Scientist: How does a small helical binder grip a surface crowded with arginine and lysine, whose charged tips sit on long, greasy stems? That is the problem posed by this group II intron maturase-specific domain-containing protein from Actinomycetes.

The target sequence is MDFLGFHHRWVRGNTPRSRHLCFLARWPSRQATQHARDRVREITDRRRLLVPVEDVVQDVNRFLRGWSGYFRYGNSARHFNKINHYALDRIARFVAKRHKRGRGYGLKVVAYQSPNRLGLINLNGTIVAPRPNRPWRPGH

The starting minibinder is MSLEEIEELDEEELIEEIKFYLIQAQLPMIVYEERAKKEGGDPEVIKAVKDAFNTLTETLNVLMPD

Predicted complex (target, then binder):
């Protein structure tokens, strides 16, 4: 169920300590995640190839901090991880186009050779997981 | 994600999941190849990882043409 930009679902705990519990999980809706991808694509568009890569990454980080600030109070780790990898790939493509190389080259530069210099945000570090709401029952 | 959850996804959602897993897989391949340059390794494994990385790149180019 989608409500206030979240998708909501009942889930069972997935650890030995939590398997007797279920909770109302929430994460970014499909529309919210598509919006994030669209904005990252715009920020990293080929029309901006003359912009320094560091500034492009700063612009991506600024957007993602704002976008994630609402959703970090949910079970958003998987969706944050997907958005982070999308952003990483977009920046890799940007770097590749700037040097007239393939995307694989760009990914090696962004993820391995220059990770500290570029500094793409890690969204999963910001998450506050909700607590279980009620006991798990067979048939969920 | 369970197979049952995957079966509920529509085509666009499936493609997004595929993209995500392919990008995610390429990251340890980069680390492995860079370590192999410094420390050596089994030539057959090095070649297999390099070939897989390139194939995943080609697939991602089709799935993300922009």
């Amino acid at each position: 169920m989608d409500f206030l930009g979240f998708h909501h679902r009942w889930v069972r705990g997935n650890t030995p300590r939590s398997r007797h519990l279920c909770f109302l999980a929430r994460w970014p809706s499909r529309q919210a995640t598509q919006h994030a991808r669209d904005r990252v694509r715009e920020i990293t568009d080929r029309r901006r190839l003359l912009v320094p890569v560091e500034d492009v990454v700063q612009d991506v980080n600024r957007f993602l901090r704002g976008w994630s600030g609402y959703f970090r109070y949910g079970n958003s780790a998987r969706h944050f991880n997907k958005i982070n990898h999308y952003a990483l790939d977009r920046i890799a493509r940007f770097v590749a186009k700037r040097h007239k190389r393939g995307r694989g080259y760009g990914l090696k530069v962004v993820a391995y050779q220059s990770p500290n210099r570029l500094g793409l945000i890690n969204l999963n570090g910001t998450i506050v997981a909700p607590r279980p709401n009620r006991p798990w029952r067979p048939g969920h | 994600m369970s197979l049952e959850e995957i079966e509920e996804l529509d085509e666009e959602e499936l493609i997004e999941e595929i993209k995500f897993y392919l990008i995610q897989a390429q990251l340890p391949m980069i680390v492995y190849e860079e370590r192999a340059k410094k420390e050596g390794g089994d030539p057959e494994v090095i070649k297999a990882v390099k070939d897989a990385f390139n194939t995943l790149t080609e697939t991602l180019n089709v799935l993300m043409p922009d």

Colleague: Every structure and binding effect here is a computational prediction, not a laboratory measurement. Each variant is built on the incumbent, the best design so far, and compared with it.

Scientist: What is the expected affinity change for asparagine 61 to serine, in the binder's third helix?

Colleague: None to speak of. Asn61 hydrogen-bonds to the target's Arg103, while the shorter serine hardly reaches it, so that bond seems dispensable. The starting design stays.

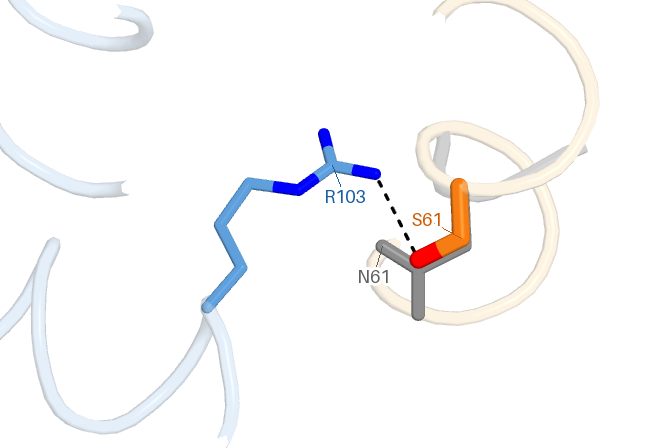
Asparagine 61 to serine beside Arg103, with the old side chain gray, the new one orange and target residues blue. In every panel, a dashed line is a polar contact in that particular model; the text follows the consensus of the predictions, so the two can differ.

Scientist: What's the verdict on glutamate 12 to glutamine, in the second helix?

Colleague: Neutral, with predicted binding unchanged. A salt bridge to the target's Arg30 gives way to a hydrogen bond with its Gln34, and the binder's Tyr21 loses its bond to target Arg78. Other binder acids near Arg30 may cushion the loss.

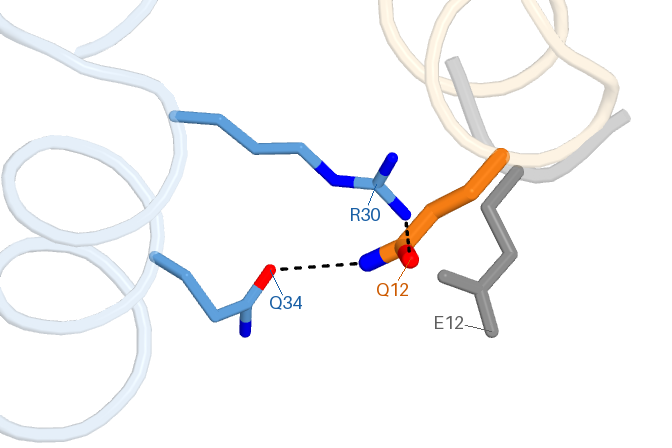
Glutamate 12 to glutamine, with the target's Arg30 and Gln34.

Scientist: Does methionine 1 to isoleucine help or hurt?

Colleague: Neither, in the prediction. Both hydrophobic side chains rest against the target's Arg78 from the binder's terminal loop.

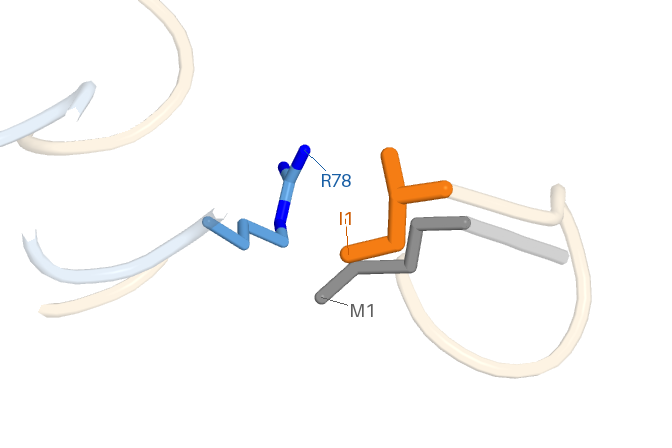
Methionine 1 to isoleucine, with the target's Arg78.

Scientist: Does the isoleucine 23 to tyrosine variant bind more tightly than the incumbent?

Colleague: No, it is predicted to bind less tightly. Ile23, in the second helix, lies against the target's His85 and Asp89. The ring may be too bulky there, but the variant has no reliable placement to confirm that.

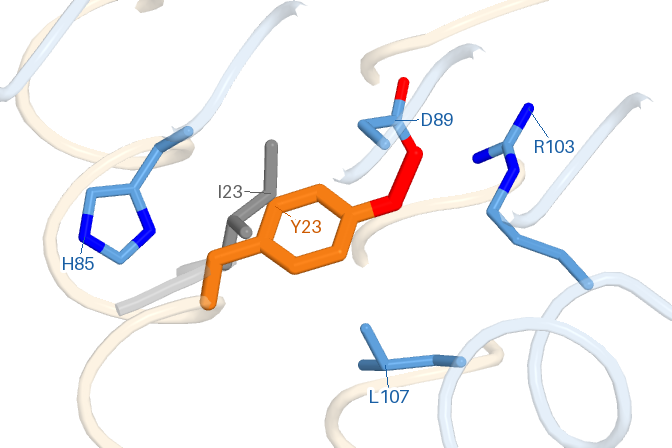
Isoleucine 23 to tyrosine, with the target's His85, Asp89, Arg103 and Leu107.

Scientist: What change is expected from glutamate 12 to arginine, glutamine 24 to isoleucine and aspartate 66 to glutamate together?

Colleague: A decrease in affinity. Originally Glu12 pairs with the target's Arg30, Gln24 grazes its Asn81 and His85, and the backbone of Asp66 bonds to its Arg90. Arginine facing arginine could repel, but the variant's pose is uncertain and no mutation can be singled out.

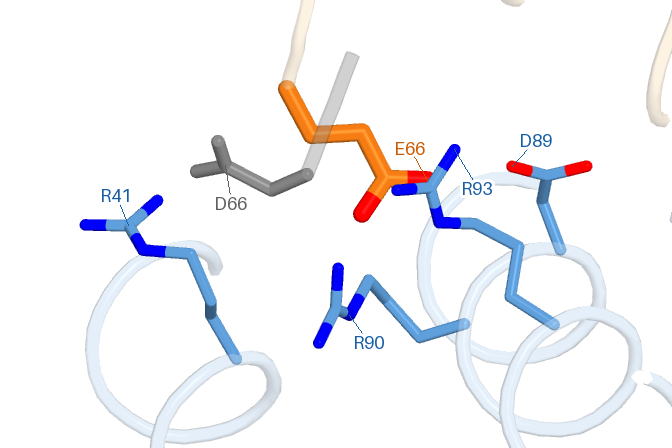
Aspartate 66 to glutamate, laid onto the earlier design's pose, with the target's Arg41, Asp89, Arg90 and Arg93.

Scientist: What's the verdict on glutamate 16 to threonine?

Colleague: Neutral, as modelled. This second-helix glutamate lies along the target's Arg37 and forms a salt bridge with it. Threonine gives up nearly all of that, so the pairing appears optional.

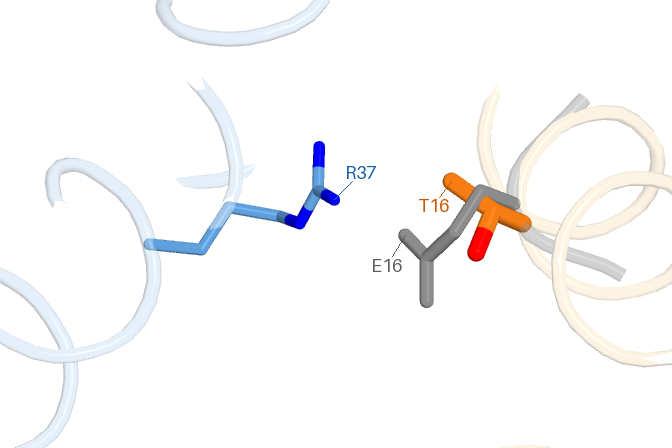
Glutamate 16 to threonine, with the target's Arg37.

Scientist: Does leucine 60 to valine help or hurt?

Colleague: It helps predicted binding, and this becomes the incumbent. Both residues press on the target's Arg103 from the third helix. The smaller side chain might let the helix settle better, though the contacts don't explain the gain.

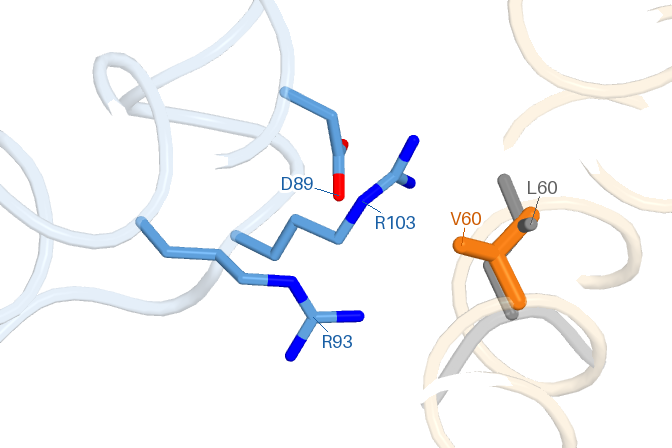
Leucine 60 to valine, with the target's Asp89, Arg93 and Arg103.

Scientist: With lysine 19 to histidine, isoleucine 23 to valine and threonine 57 to serine, is binding tighter than the incumbent's?

Colleague: Yes, it is computed to be tighter, and all three carry forward. In the second helix, Lys19 has no lasting contact, whereas histidine packs against the target's Tyr86 and Asp89 and hydrogen-bonds to that aspartate. Val23 keeps isoleucine's contacts. In the third helix, Ser57 bonds to target Arg103, which threonine only brushes. The binder's Met64 slips off target Arg93. The new hydrogen bonds plausibly help, but the credit belongs to the set.

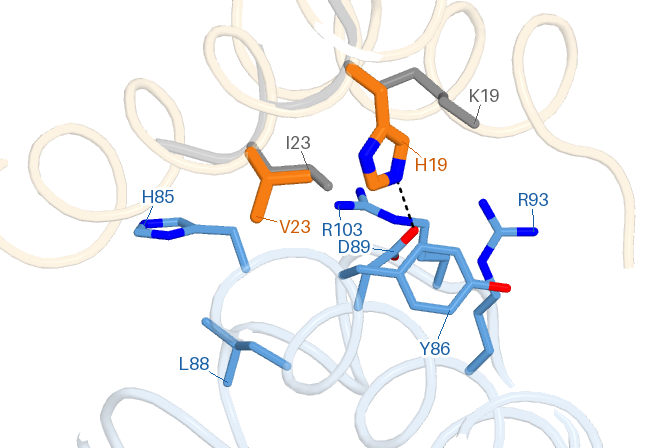
Isoleucine 23 to valine and lysine 19 to histidine, with the target's His85, Tyr86, Leu88, Asp89, Arg93 and Arg103.

Scientist: What is the expected affinity change for methionine 64 to tyrosine, in the tail loop?

Colleague: An increase, giving a new incumbent. Tyrosine keeps methionine's contact with the target's Tyr86 and its backbone bond to Arg93, and also reaches target Arg37. A flat ring suits arginine's flat, charged end, which may explain the gain. The binder's Glu8, Glu16 and Gln24 also pick up polar links to the target's Arg9, Lys82 and His85 respectively, while binder Leu27 leaves target Leu88.

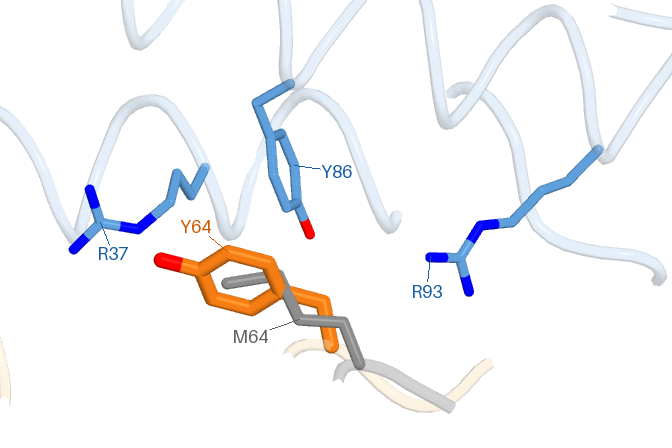
Methionine 64 to tyrosine, with the target's Arg37, Tyr86 and Arg93.

Scientist: What's the verdict on phenylalanine 20 to valine?

Colleague: Neutral for predicted binding, so Phe20 stays. From the second helix, its ring covers the target's Asn81, Lys82 and His85, and valine retains the latter two. Binder Glu17 loses Lys82, but its neighbours Glu16 and Gln24 add packing on that patch, perhaps compensating.

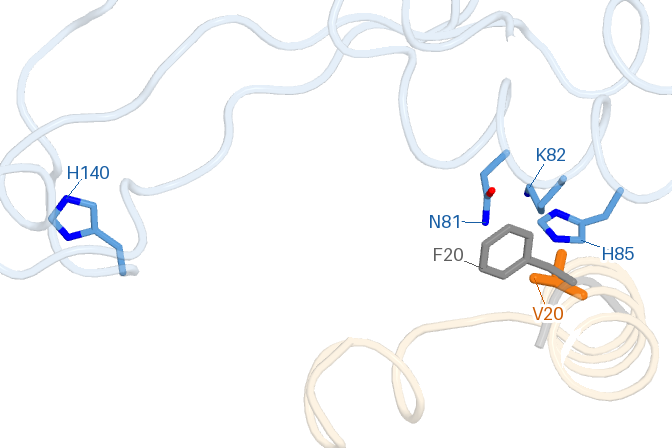
Phenylalanine 20 to valine, with the target's Asn81, Lys82, His85 and His140.

Scientist: Do leucine 9 to threonine, phenylalanine 20 to tyrosine and glutamate 34 to phenylalanine help or hurt?

Colleague: Neither, by the prediction. The binder's loop position 9 stays clear of the target, and Tyr20 keeps phenylalanine's contacts. Phe34, in the second helix, still touches target Tyr112 but forfeits glutamate's salt bridge to Lys108. Gains and losses could be cancelling.

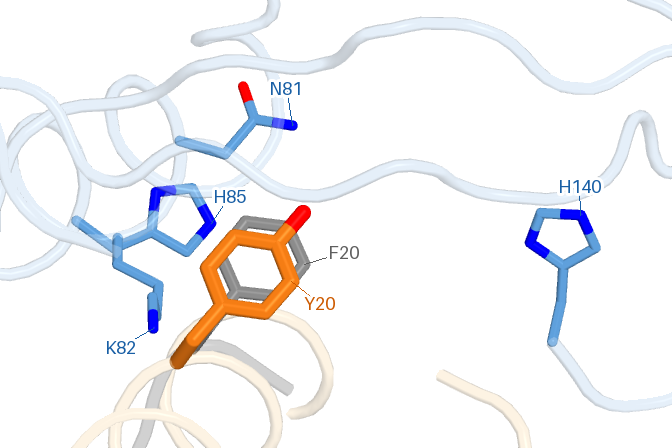
Phenylalanine 20 to tyrosine, with the target's Asn81, Lys82, His85 and His140.

Scientist: Do leucine 9 to phenylalanine, glutamine 26 to methionine and leucine 27 to tyrosine bind the target more tightly than the incumbent does?

Colleague: No, predicted binding is far weaker. Binder position 9 again makes no steady contact. In the second helix, Met26 touches the target's Arg103 and Leu107 but cannot replace glutamine's hydrogen bond to the arginine. Tyr27 trades target Leu107 for His85, Leu88 and Ala111, and bonds to His85 as binder Gln24 stops doing so. Crowding or lost polar pairing could be responsible; added contacts evidently guarantee nothing.

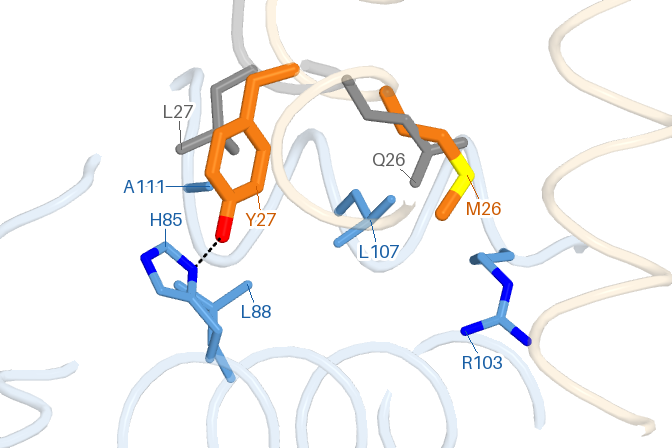
Leucine 27 to tyrosine and glutamine 26 to methionine, with the target's His85, Leu88, Arg103, Leu107 and Ala111.

Scientist: What affinity change is expected from glutamate 16 to isoleucine, phenylalanine 53 to glycine and aspartate 66 to glutamate?

Colleague: Hardly any. Ile16 still leans on the target's Arg37 but loses the salt bridges to it and Lys82. Gly53, in the third helix, gives up contact with target Gly104. At the tail, Asp66 pairs with the target's Arg90, Arg93 and Lys97, whereas Glu66 makes just a backbone bond to Arg90. New packing by the binder's Glu13, Val23 and Leu27 may offset these losses.

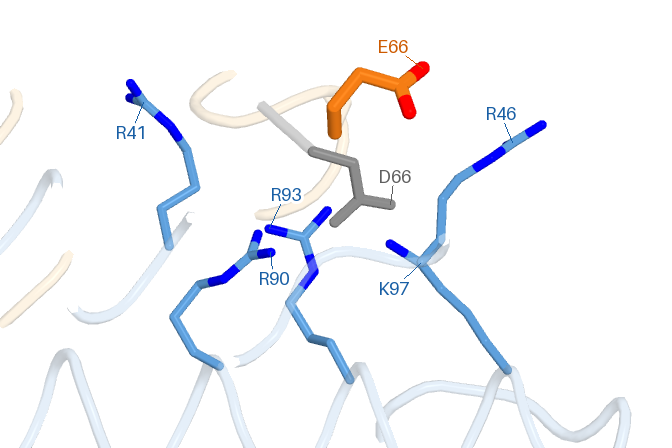
Aspartate 66 to glutamate, with the target's Arg41, Arg46, Arg90, Arg93 and Lys97.

Scientist: What's the verdict on glutamate 34 to aspartate?

Colleague: Neutral, with computed binding about the same. One carbon shorter, aspartate scarcely reaches the target's Lys108 and Tyr112, losing the salt bridge and packing. New bonds from the binder's Val60 backbone and Asn61 to target Arg93 may make up for it.

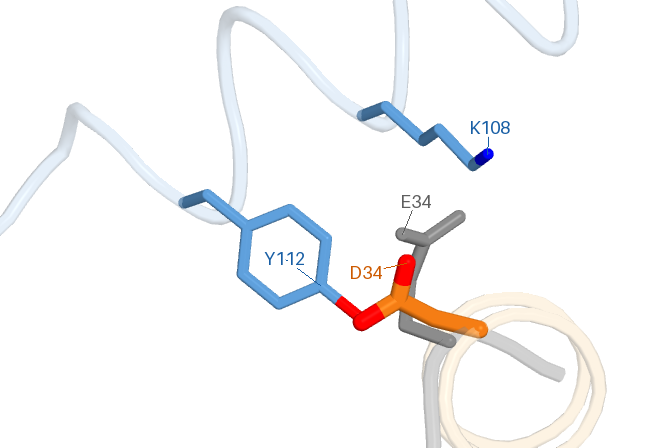
Glutamate 34 to aspartate, with the target's Lys108 and Tyr112.

Scientist: Does glutamate 12 to aspartate help or hurt?

Colleague: Neither, as predicted. Glu12 now bridges the target's Arg30 and Arg37, and aspartate keeps only the Arg30 pairing. Binder Tyr64 also leaves Arg37, so that contact alone may not account for the tyrosine's benefit.

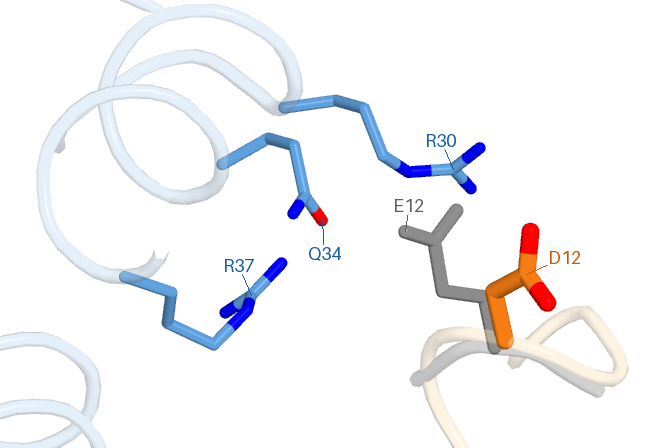
Glutamate 12 to aspartate, with the target's Arg30, Gln34 and Arg37.

Scientist: Does the glutamate 17 to glycine variant bind more tightly than the incumbent?

Colleague: No, less tightly in the model. Glu17 forms salt bridges with the target's Arg78 and Lys82, and glycine makes neither. Binder Glu13 also loses its pairing with target Arg30. Glycine may loosen the second helix too, so charge need not be the whole explanation.

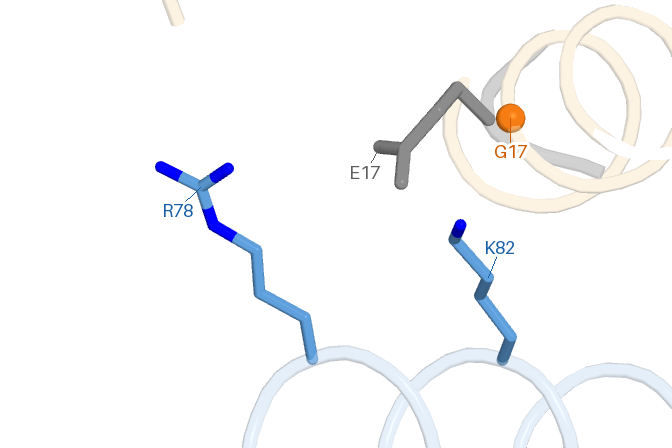
Glutamate 17 to glycine, with the target's Arg78 and Lys82.

Scientist: What is the expected affinity change for glutamate 17 to aspartate, valine 23 to asparagine and phenylalanine 53 to asparagine?

Colleague: A large decrease. Asp17 keeps both salt bridges but stops packing on the target's Lys82. Asn23 still touches target His85 and adds a bond to Arg103, while Asn53 loses target Gly104. Burying a polar amide at position 23 may be costly, and aspartate and asparagine both tend to weaken helices, but the effects can't be separated.

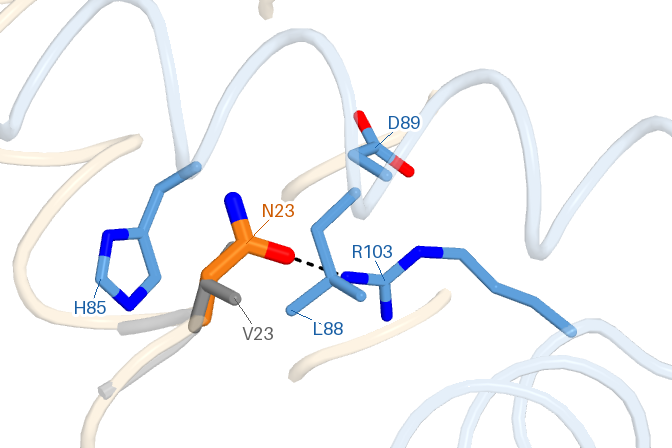
Valine 23 to asparagine, with the target's His85, Leu88, Asp89 and Arg103.

Scientist: Which design comes out best overall?

Colleague: The one carrying His19, Val23, Ser57, Val60 and Tyr64. It is predicted to bind far better than the start, with a confidently modelled interface.

Its sequence is MSLEEIEELDEEELIEEIHFYLVQAQLPMIVYEERAKKEGGDPEVIKAVKDAFNTLSETVNVLYPD

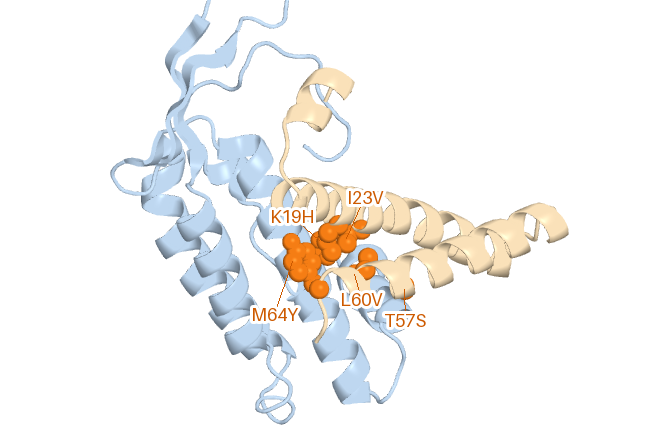
The whole final complex, with the target pale blue, the binder pale orange and side chains that differ from the start as orange spheres.

Scientist: So what does this target want from a binder?

Colleague: The predictions favor a second helix that combines acids with modest hydrophobic side chains. Keep Glu17 between the target's Arg78 and Lys82, a compact nonpolar residue at binder position 23 against target His85, and Leu27 and Ile30 against target Leu107. Binder position 20 accepts either a ring or valine.

They also favor the binder's Val60 against target Arg103 and its Tyr64 beside target Tyr86. His19 facing target Asp89 and Ser57 facing Arg103 are supported only as a set with Val23. The binder's acids at 12, 16 and 34 suit this basic surface, but each tolerates some change.

Avoid tyrosine at 23 and glycine at 17. On less direct evidence from combined mutations, be wary of arginine at 12, asparagine at 23, and replacing Gln26 and Leu27 with methionine and tyrosine.